The target is a bacterial NAD(P)H-binding protein.

Target sequence: MKKVGIIGSGNVGQALAEGFVKNGYQTTIASRSEEKRKELEQAFEGKIKTDTLENTARNNDIIVFAVKGGKAKEALAVLKVDNLKGKTVIDATNPIEDAAPVKGVLVYSTSINKSLMEELQEMAAEAKFVKAFNSVGAGHMVDPLFESKPTMFICGNDTEAKKEVSEILDKFGWETADMGFAEAARAIEPLAMLWCIPGFSNNSWNHAFKLLKK

Starting binder sequence: SEEEEIEEEEKREALEFARRNKDLPDEEFLDRAARLKKSFRSEKAKAFLKLLMYDRLFDGDFDGRE

Here is the predicted structure of the unmutated complex.
Amino acid sequence: MKKVGIIGSGNVGQALAEGFVKNGYQTTIASRSEEKRKELEQAFEGKIKTDTLENTARNNDIIVFAVKGGKAKEALAVLKVDNLKGKTVIDATNPIEDAAPVKGVLVYSTSINKSLMEELQEMAAEAKFVKAFNSVGAGHMVDPLFESKPTMFICGNDTEAKKEVSEILDKFGWETADMGFAEAARAIEPLAMLWCIPGFSNNSWNHAFKLLKK
Amino acid sequence: SEEEEIEEEEKREALEFARRNKDLPDEEFLDRAARLKKSFRSEKAKAFLKLLMYDRLFDGDFDGRE
């Protein structure tokens, strides 16, 4: 079983770590704070490792990028992009601006014709980014309990990296919809905007997407 | 202005709410946040609380500091 390193120690990173541990992956959560690392190891009852961002990126086979979108480029600089060479990198980020939503619609930092994923892929050219997990709140990312299996939309430029992520998604209870190359992130990243609208409007947060096929 | 004072007071309440309730389960946190939002008089403070609700659900802290 490949080793998983998670960049980001917030609710998304912790939720995904639970999914990886439950499915038998050796899992490391990165944090810059030694105090936070101790807290995480205690909270997970010793079932995860913790390390710095750089060491987590260096020492693991699959990297999960679960930082706030406004911090994504800084996190790449701290972990050093050479440590991602040849590795599958699951991009769970959203390019949210540090600005209040407008009538329930999130404000994004990116234009419609350039996604955050594309920017990250350019910065770490030898990494194999795959967009995944960005379109639902953290509580639904692992074993989502709906009447039917929901769809996780993914994209990326490396076929084998997408297969690897699809296998993880199957274990986590998702149907995978592969939407093609990294440019599809232009459409996938706004799904988090769409997902949040019913939440802000009606306090309805228990939903996910389904791609219906004939 | 009075509107600005209410806005700043309610934004402060939103921040304190998020900090005090960070360890609640998501469902309880979001229920309480919705009730707090209904009590706010400032539309800008309501919008700010919405951003904090997003931050809870998509929290990607990598620094490990509060």

All structures and binding effects here are computed predictions that only experiments could confirm.

## Mutant 1

Q: Binder L30, in helix 2, rests against target W205, while binder A47, in helix 3, grazes target A100 and P101. What do L30T and A47Y do together?

A: The pair is predicted to be severely damaging. No reliable bound arrangement emerges, so there are no contacts to interpret. Tyrosine may be too large for the space at position 47, but neither replacement is tested alone. The starting design remains the template, the best design so far.

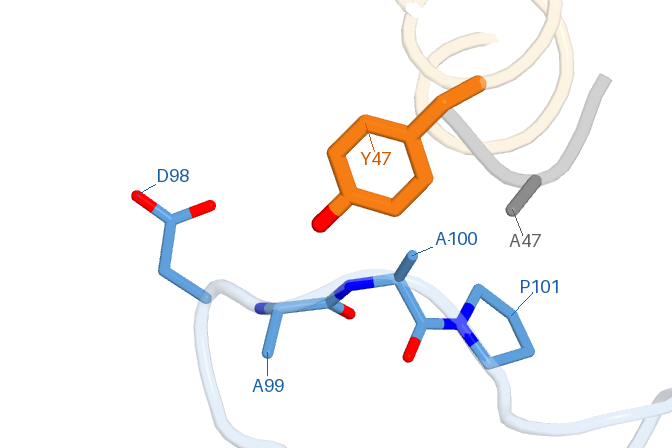
Binder A47Y near target D98, A99, A100 and P101, with the old side chain gray, the new one orange and target residues blue. In every panel, a dashed line is a polar contact in that particular model; a bond that most other predictions lack is treated as absent in the text.

## Mutant 2

Q: Binder D55, in helix 3, forms a salt bridge with target K68. In the following loop, binder D59 touches target G10 and N11 and hydrogen-bonds to the N11 and V12 backbone. How do D55Y and D59L fare?

A: They are predicted to be tolerated, with no clear gain, so the template stays. Y55 lies against target K68 and hydrogen-bonds to target D98, while L59 keeps only the backbone-to-backbone bonds. The new contacts may offset those lost.

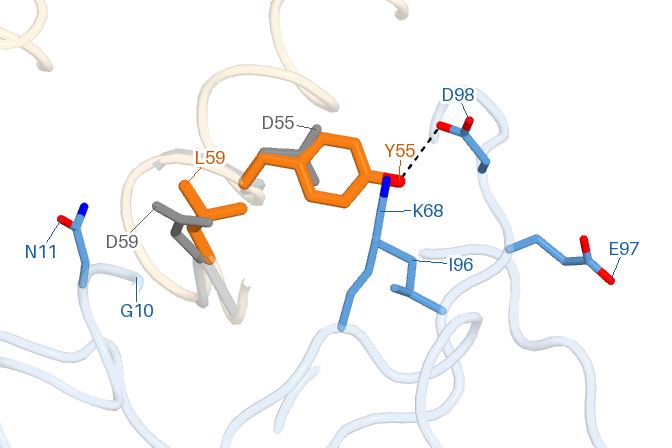
Binder D55Y and D59L with target G10, N11, K68 and D98.

## Mutant 3

Q: Binder F62, in the same loop, nestles among target R32, L53, V67, K71 and E74. What if F62H accompanies D59A, which shortens the side chain beside target G10 and N11?

A: The combination is computed to be roughly neutral and is not kept. H62 has no lasting target contact, A59 retains a backbone bond to target V12, and binder G60 and D61 lose hydrogen bonds. The contacts do not explain why this costs so little.

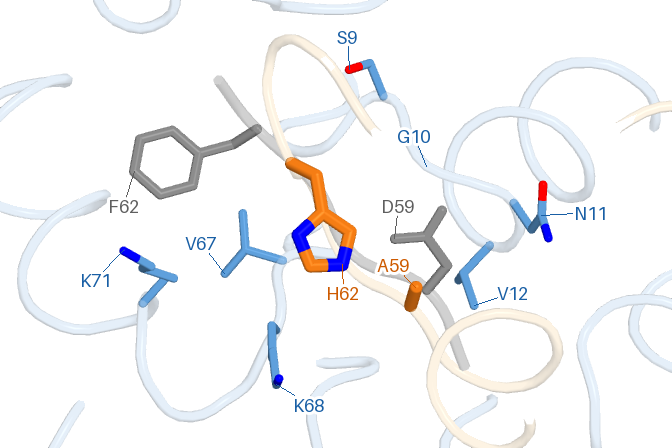
Binder D59A and F62H with target N11, V12, V67 and K71.

## Mutant 4

Q: Binder R56, in helix 3, hydrogen-bonds through its backbone to target N11. What comes of R56K together with D59G, which removes the side chain touching target G10 and N11?

A: This mutant is predicted to be advantageous and becomes the template. K56 keeps the bond to target N11, and G59 keeps backbone bonds to target N11 and V12, which need no particular side chain. No added contact explains the gain, and neither replacement can be credited alone.

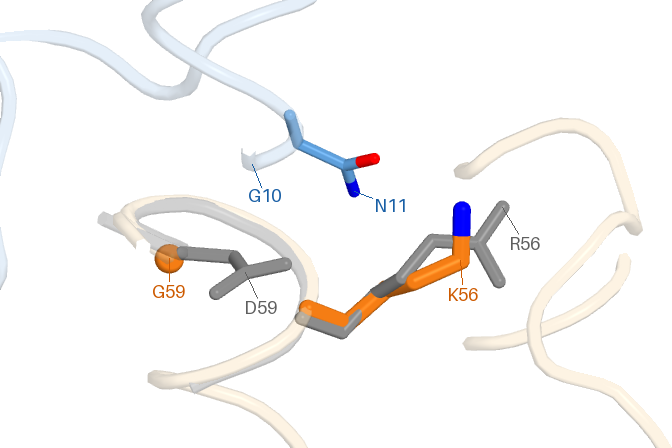
Binder R56K and D59G beside target G10 and N11.

## Mutant 5

Q: Binder D26, in helix 2, makes only glancing contact with target N11 and G139. What is the effect of D26P?

A: The replacement is computed to be unfavorable and is dropped. P26 has no persistent target contact, although binder L51 and Y54 gain some. The aspartate may supply a useful polar interaction, or proline's rigid ring may disturb the local backbone.

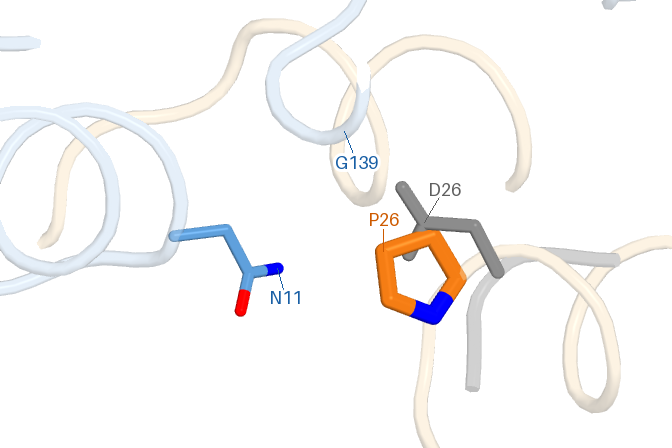
Binder D26P near target N11 and G139.

## Mutant 6

Q: Binder K50, in helix 3, lies against target P101 and F200, and the backbone of binder loop residue D61 hydrogen-bonds to target S9. How does a mutant with K50F and D61H compare?

A: It is predicted to be damaging, so the template is unchanged. F50 touches the same target residues, but H61 only brushes target S9 and G10, and binder K37 loses its bond to the target F200 backbone. Either a loosened loop or crowding by the phenyl ring could be responsible.

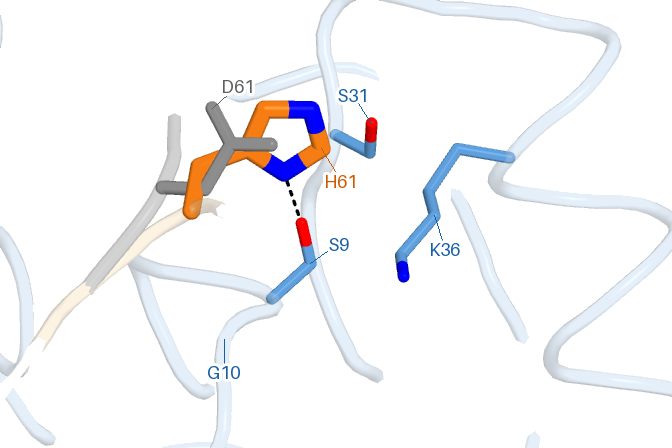
Binder D61H with target S9, G10, S31 and K36.

## Mutant 7

Q: Binder loop residue D63 leans on target R32. What happens when D63G is paired with K50M, at the position facing target P101 and F200?

A: The pair is computed to be favorable, and both replacements enter the template. M50 still meets target P101 and F200, G63 skims target R32 and its surroundings, and binder L51 now reaches target D98 and A99. Flexible, uncharged methionine plausibly suits the two nonpolar rings, and glycine may let the loop settle, but their contributions are not separated.

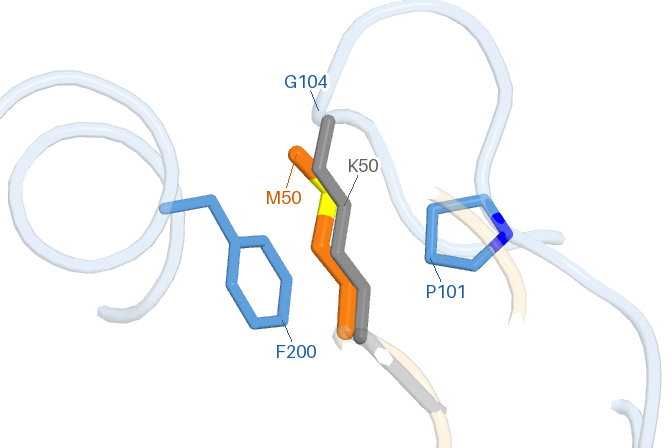
Binder K50M with target P101, G104 and F200.

## Mutant 8

Q: Binder K37, in helix 2, hydrogen-bonds to the backbone of target F200, and the backbone of binder K56 bonds to target N11. What do K37R and K56A bring?

A: Together they are predicted to be strongly damaging, and neither is kept. Both bonds survive, but binder D26 and D61 lose bonds to target N11 and G10, respectively. Those indirect losses may contribute, though the contacts at the replaced positions do not explain so large a drop.

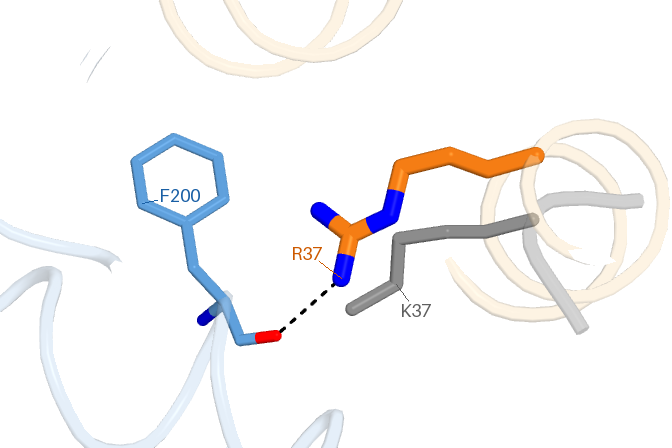
Binder K37R beside target F200.

## Mutant 9

Q: Binder G59 holds target N11 and V12 through backbone bonds alone. What does G59D, a return to the starting residue, do?

A: Aspartate is predicted to be advantageous here and joins the template. It keeps those bonds, fits against target G10 and N11, and adds a side-chain hydrogen bond to the N11 backbone. Backbone NH groups in glycine-rich nucleotide-binding motifs often hold phosphate, so a small, negative side chain probably suits this site. The result hints that mutant 4 improves despite D59G, although the template differs.

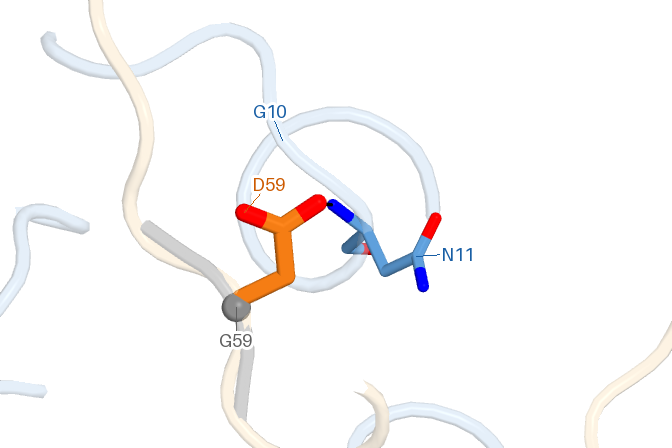
Binder G59D beside target G10 and N11.

## Mutant 10

Q: Binder M50 sits against target P101 and F200. How does M50I, an exchange of one nonpolar side chain for another, turn out?

A: It is computed to be highly unfavorable, and methionine stays. I50 touches the same partners, but contacts along helix 3 rearrange: among other changes, binder M53 leaves target W205 and binder Y54 gains a bond to target N94. Isoleucine branches right next to the backbone, which may alter how the helix sits.

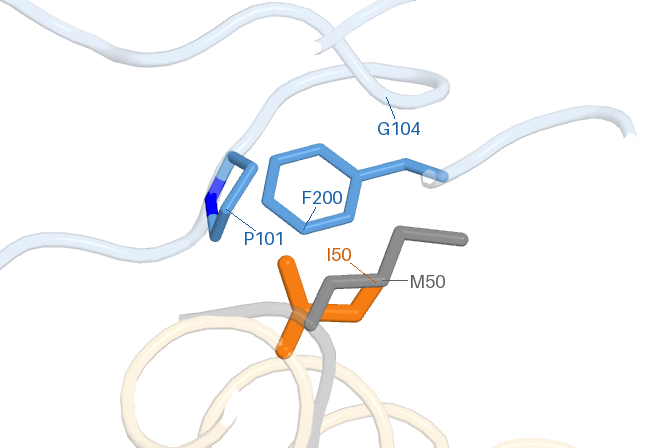
Binder M50I with target P101, G104 and F200.

## Mutant 11

Q: Binder L30 touches target W205, and binder M50 touches target P101 and F200. What if both become polar, through L30S and M50D?

A: The change is predicted to be tolerated, and the template stands. S30 only grazes target N203 and W205, while D50 still meets target P101 and F200. Shape may therefore matter more than nonpolar character at position 50. Leucine also seems dispensable at position 30, which casts suspicion on A47Y in mutant 1 without proving it responsible.

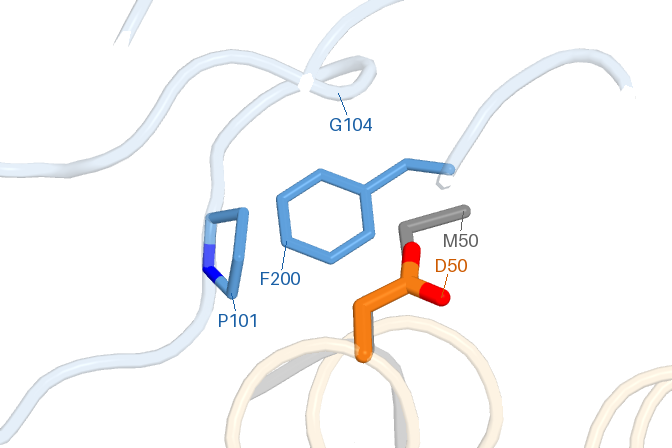
Binder M50D with target P101, G104 and F200.

## Mutant 12

Q: Binder F62 now contacts target R32, L53, V67, K71 and A75, while binder D59 engages target G10, N11 and V12. What follows from D59L with F62G?

A: This pair is predicted to be very damaging and is discarded. G62 has no stable target contact, and L59 touches target K68 while keeping a backbone bond to N11 but not V12. Since D59L is tolerated in mutant 2, the likelier cause is the missing ring at position 62, or the weakening of both loop sites at once.

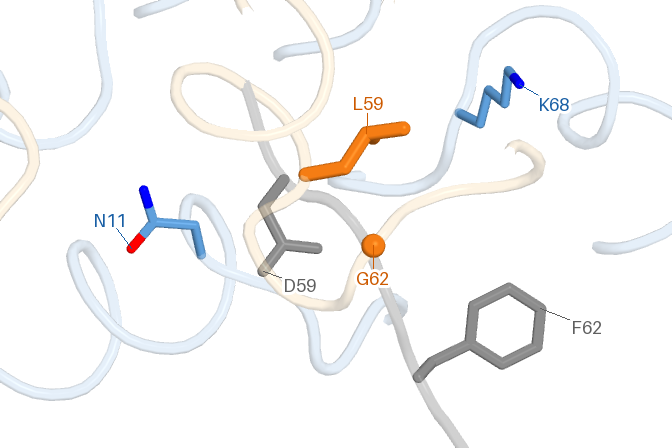
Binder D59L and F62G with target N11 and K68, the old binder overlaid on the new pose.

## Mutant 13

Q: Binder F62 occupies the patch around target L53 and V67, and binder G63 lightly touches target S9, S31, R32 and S33. Where do F62M and G63Y lead?

A: The result is computed to be unfavorable, so neither is carried forward. M62 keeps a backbone bond to target R32 and touches V67, E74 and A75, but misses L53 and K71. Y63 lies on target R32 and hydrogen-bonds to it and E74. These bonds may not make up for the lost ring and for binder L51 leaving target D98 and A99.

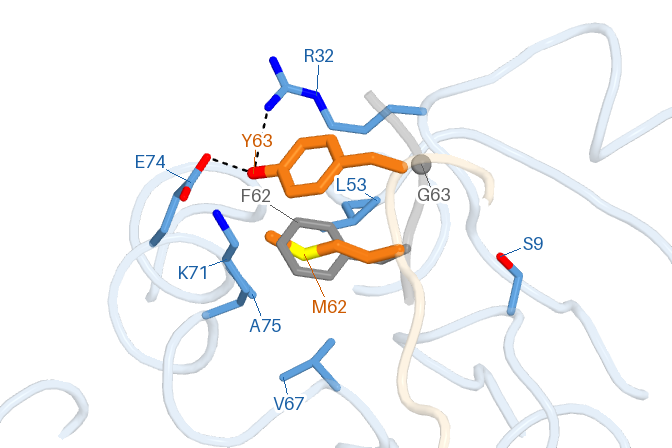
Binder F62M and G63Y among target R32, L53, V67, K71, E74 and A75.

## Mutant 14

Q: Binder L51, in helix 3, rests on target D98 and A99, and binder D59 sits against target G10 and N11. How do L51R and D59Y perform?

A: They are computed to be strongly unfavorable, leaving the template as it is. R51 hydrogen-bonds to the backbone of target E97 and A99, while Y59 touches target K68 and keeps a backbone bond to N11. The binder shifts, and its D55 salt bridge to target K68 and L57 backbone bond to target A138 are lost. Either larger side chain could be displacing it.

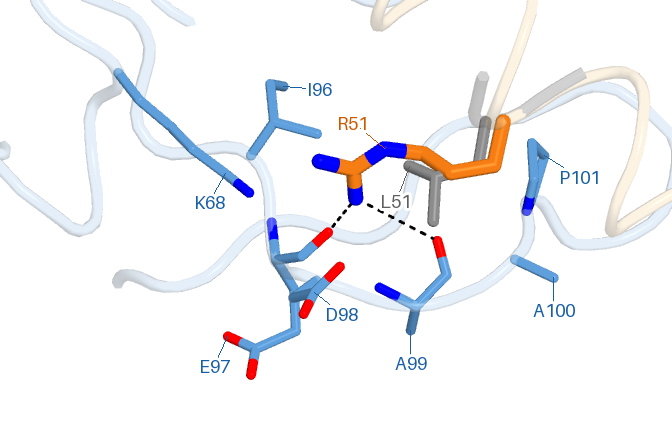
Binder L51R with target K68 and the stretch from I96 to P101.

## Mutant 15

Q: Binder loop residue G60 forms a backbone-to-backbone hydrogen bond with target K68. What does G60D do?

A: This replacement is predicted to be severely damaging, and glycine stays. D60 presses against target V12, A66 and V67, the K68 bond disappears, and neighboring binder D59 loses part of its hydrogen bonding to target N11 and V12. The loop probably needs glycine's small size or backbone freedom to lie this close to the target.

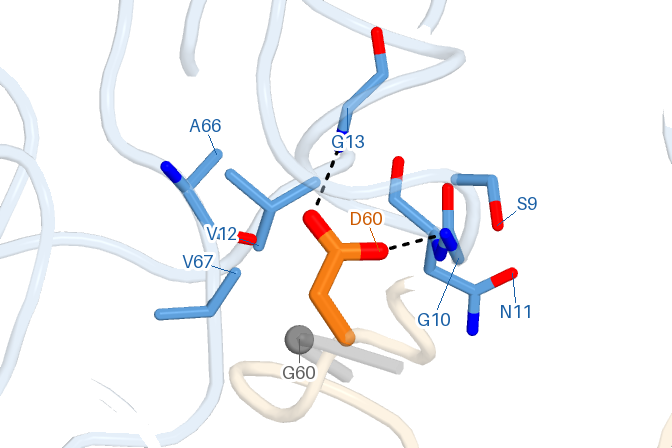
Binder G60D among target N11, V12, A66 and V67.

## The final design

The best design is mutant 9, which differs from the start by K50M, R56K and D63G. Together these are predicted to be highly advantageous, and the interface is modelled with confidence.

Final binder sequence: SEEEEIEEEEKREALEFARRNKDLPDEEFLDRAARLKKSFRSEKAKAFLMLLMYDKLFDGDFGGRE

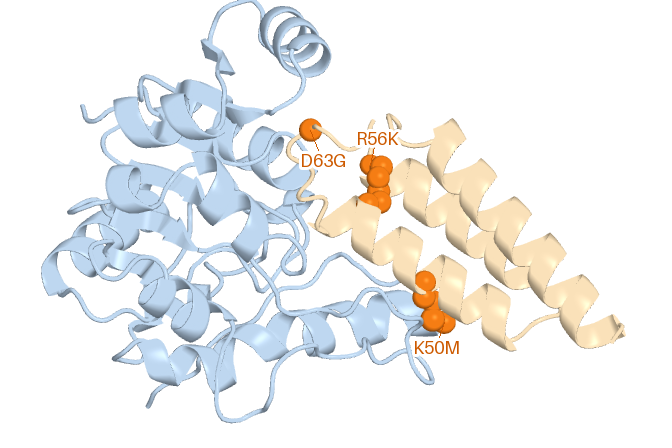
The final complex, with the target pale blue, the binder pale orange and side chains that differ from the start as orange spheres.

## What the target wants

In the binder's loop, the predictions favor aspartate at 59 against target G10 and N11, glycine at 60, and a D61 backbone bonded to target S9 and G10. Phenylalanine at 62 covers target L53 and V67, although histidine is tolerated in one pairing. Glycine at 63 is favored together with flexible, unbranched methionine at 50, which faces target P101 and F200. Lysine at 56 is likewise supported only as part of a pair.

Helix 3 supplies the modelled nonpolar core: binder M53, Y54, L57 and F58 cover target I96, L106, V136, W195 and W205. In helix 2, binder D31 and K37 hydrogen-bond to target N203 and F200. None of these is varied alone, so the case for them rests mainly on their contacts. Binder positions 30 and 55 appear more forgiving.

The predictions argue against aspartate at 60, isoleucine at 50 and proline at 26. Less certainly, because they come in pairs, they also disfavor tyrosine at 47, glycine at 62, K37R with K56A, and L51R with D59Y.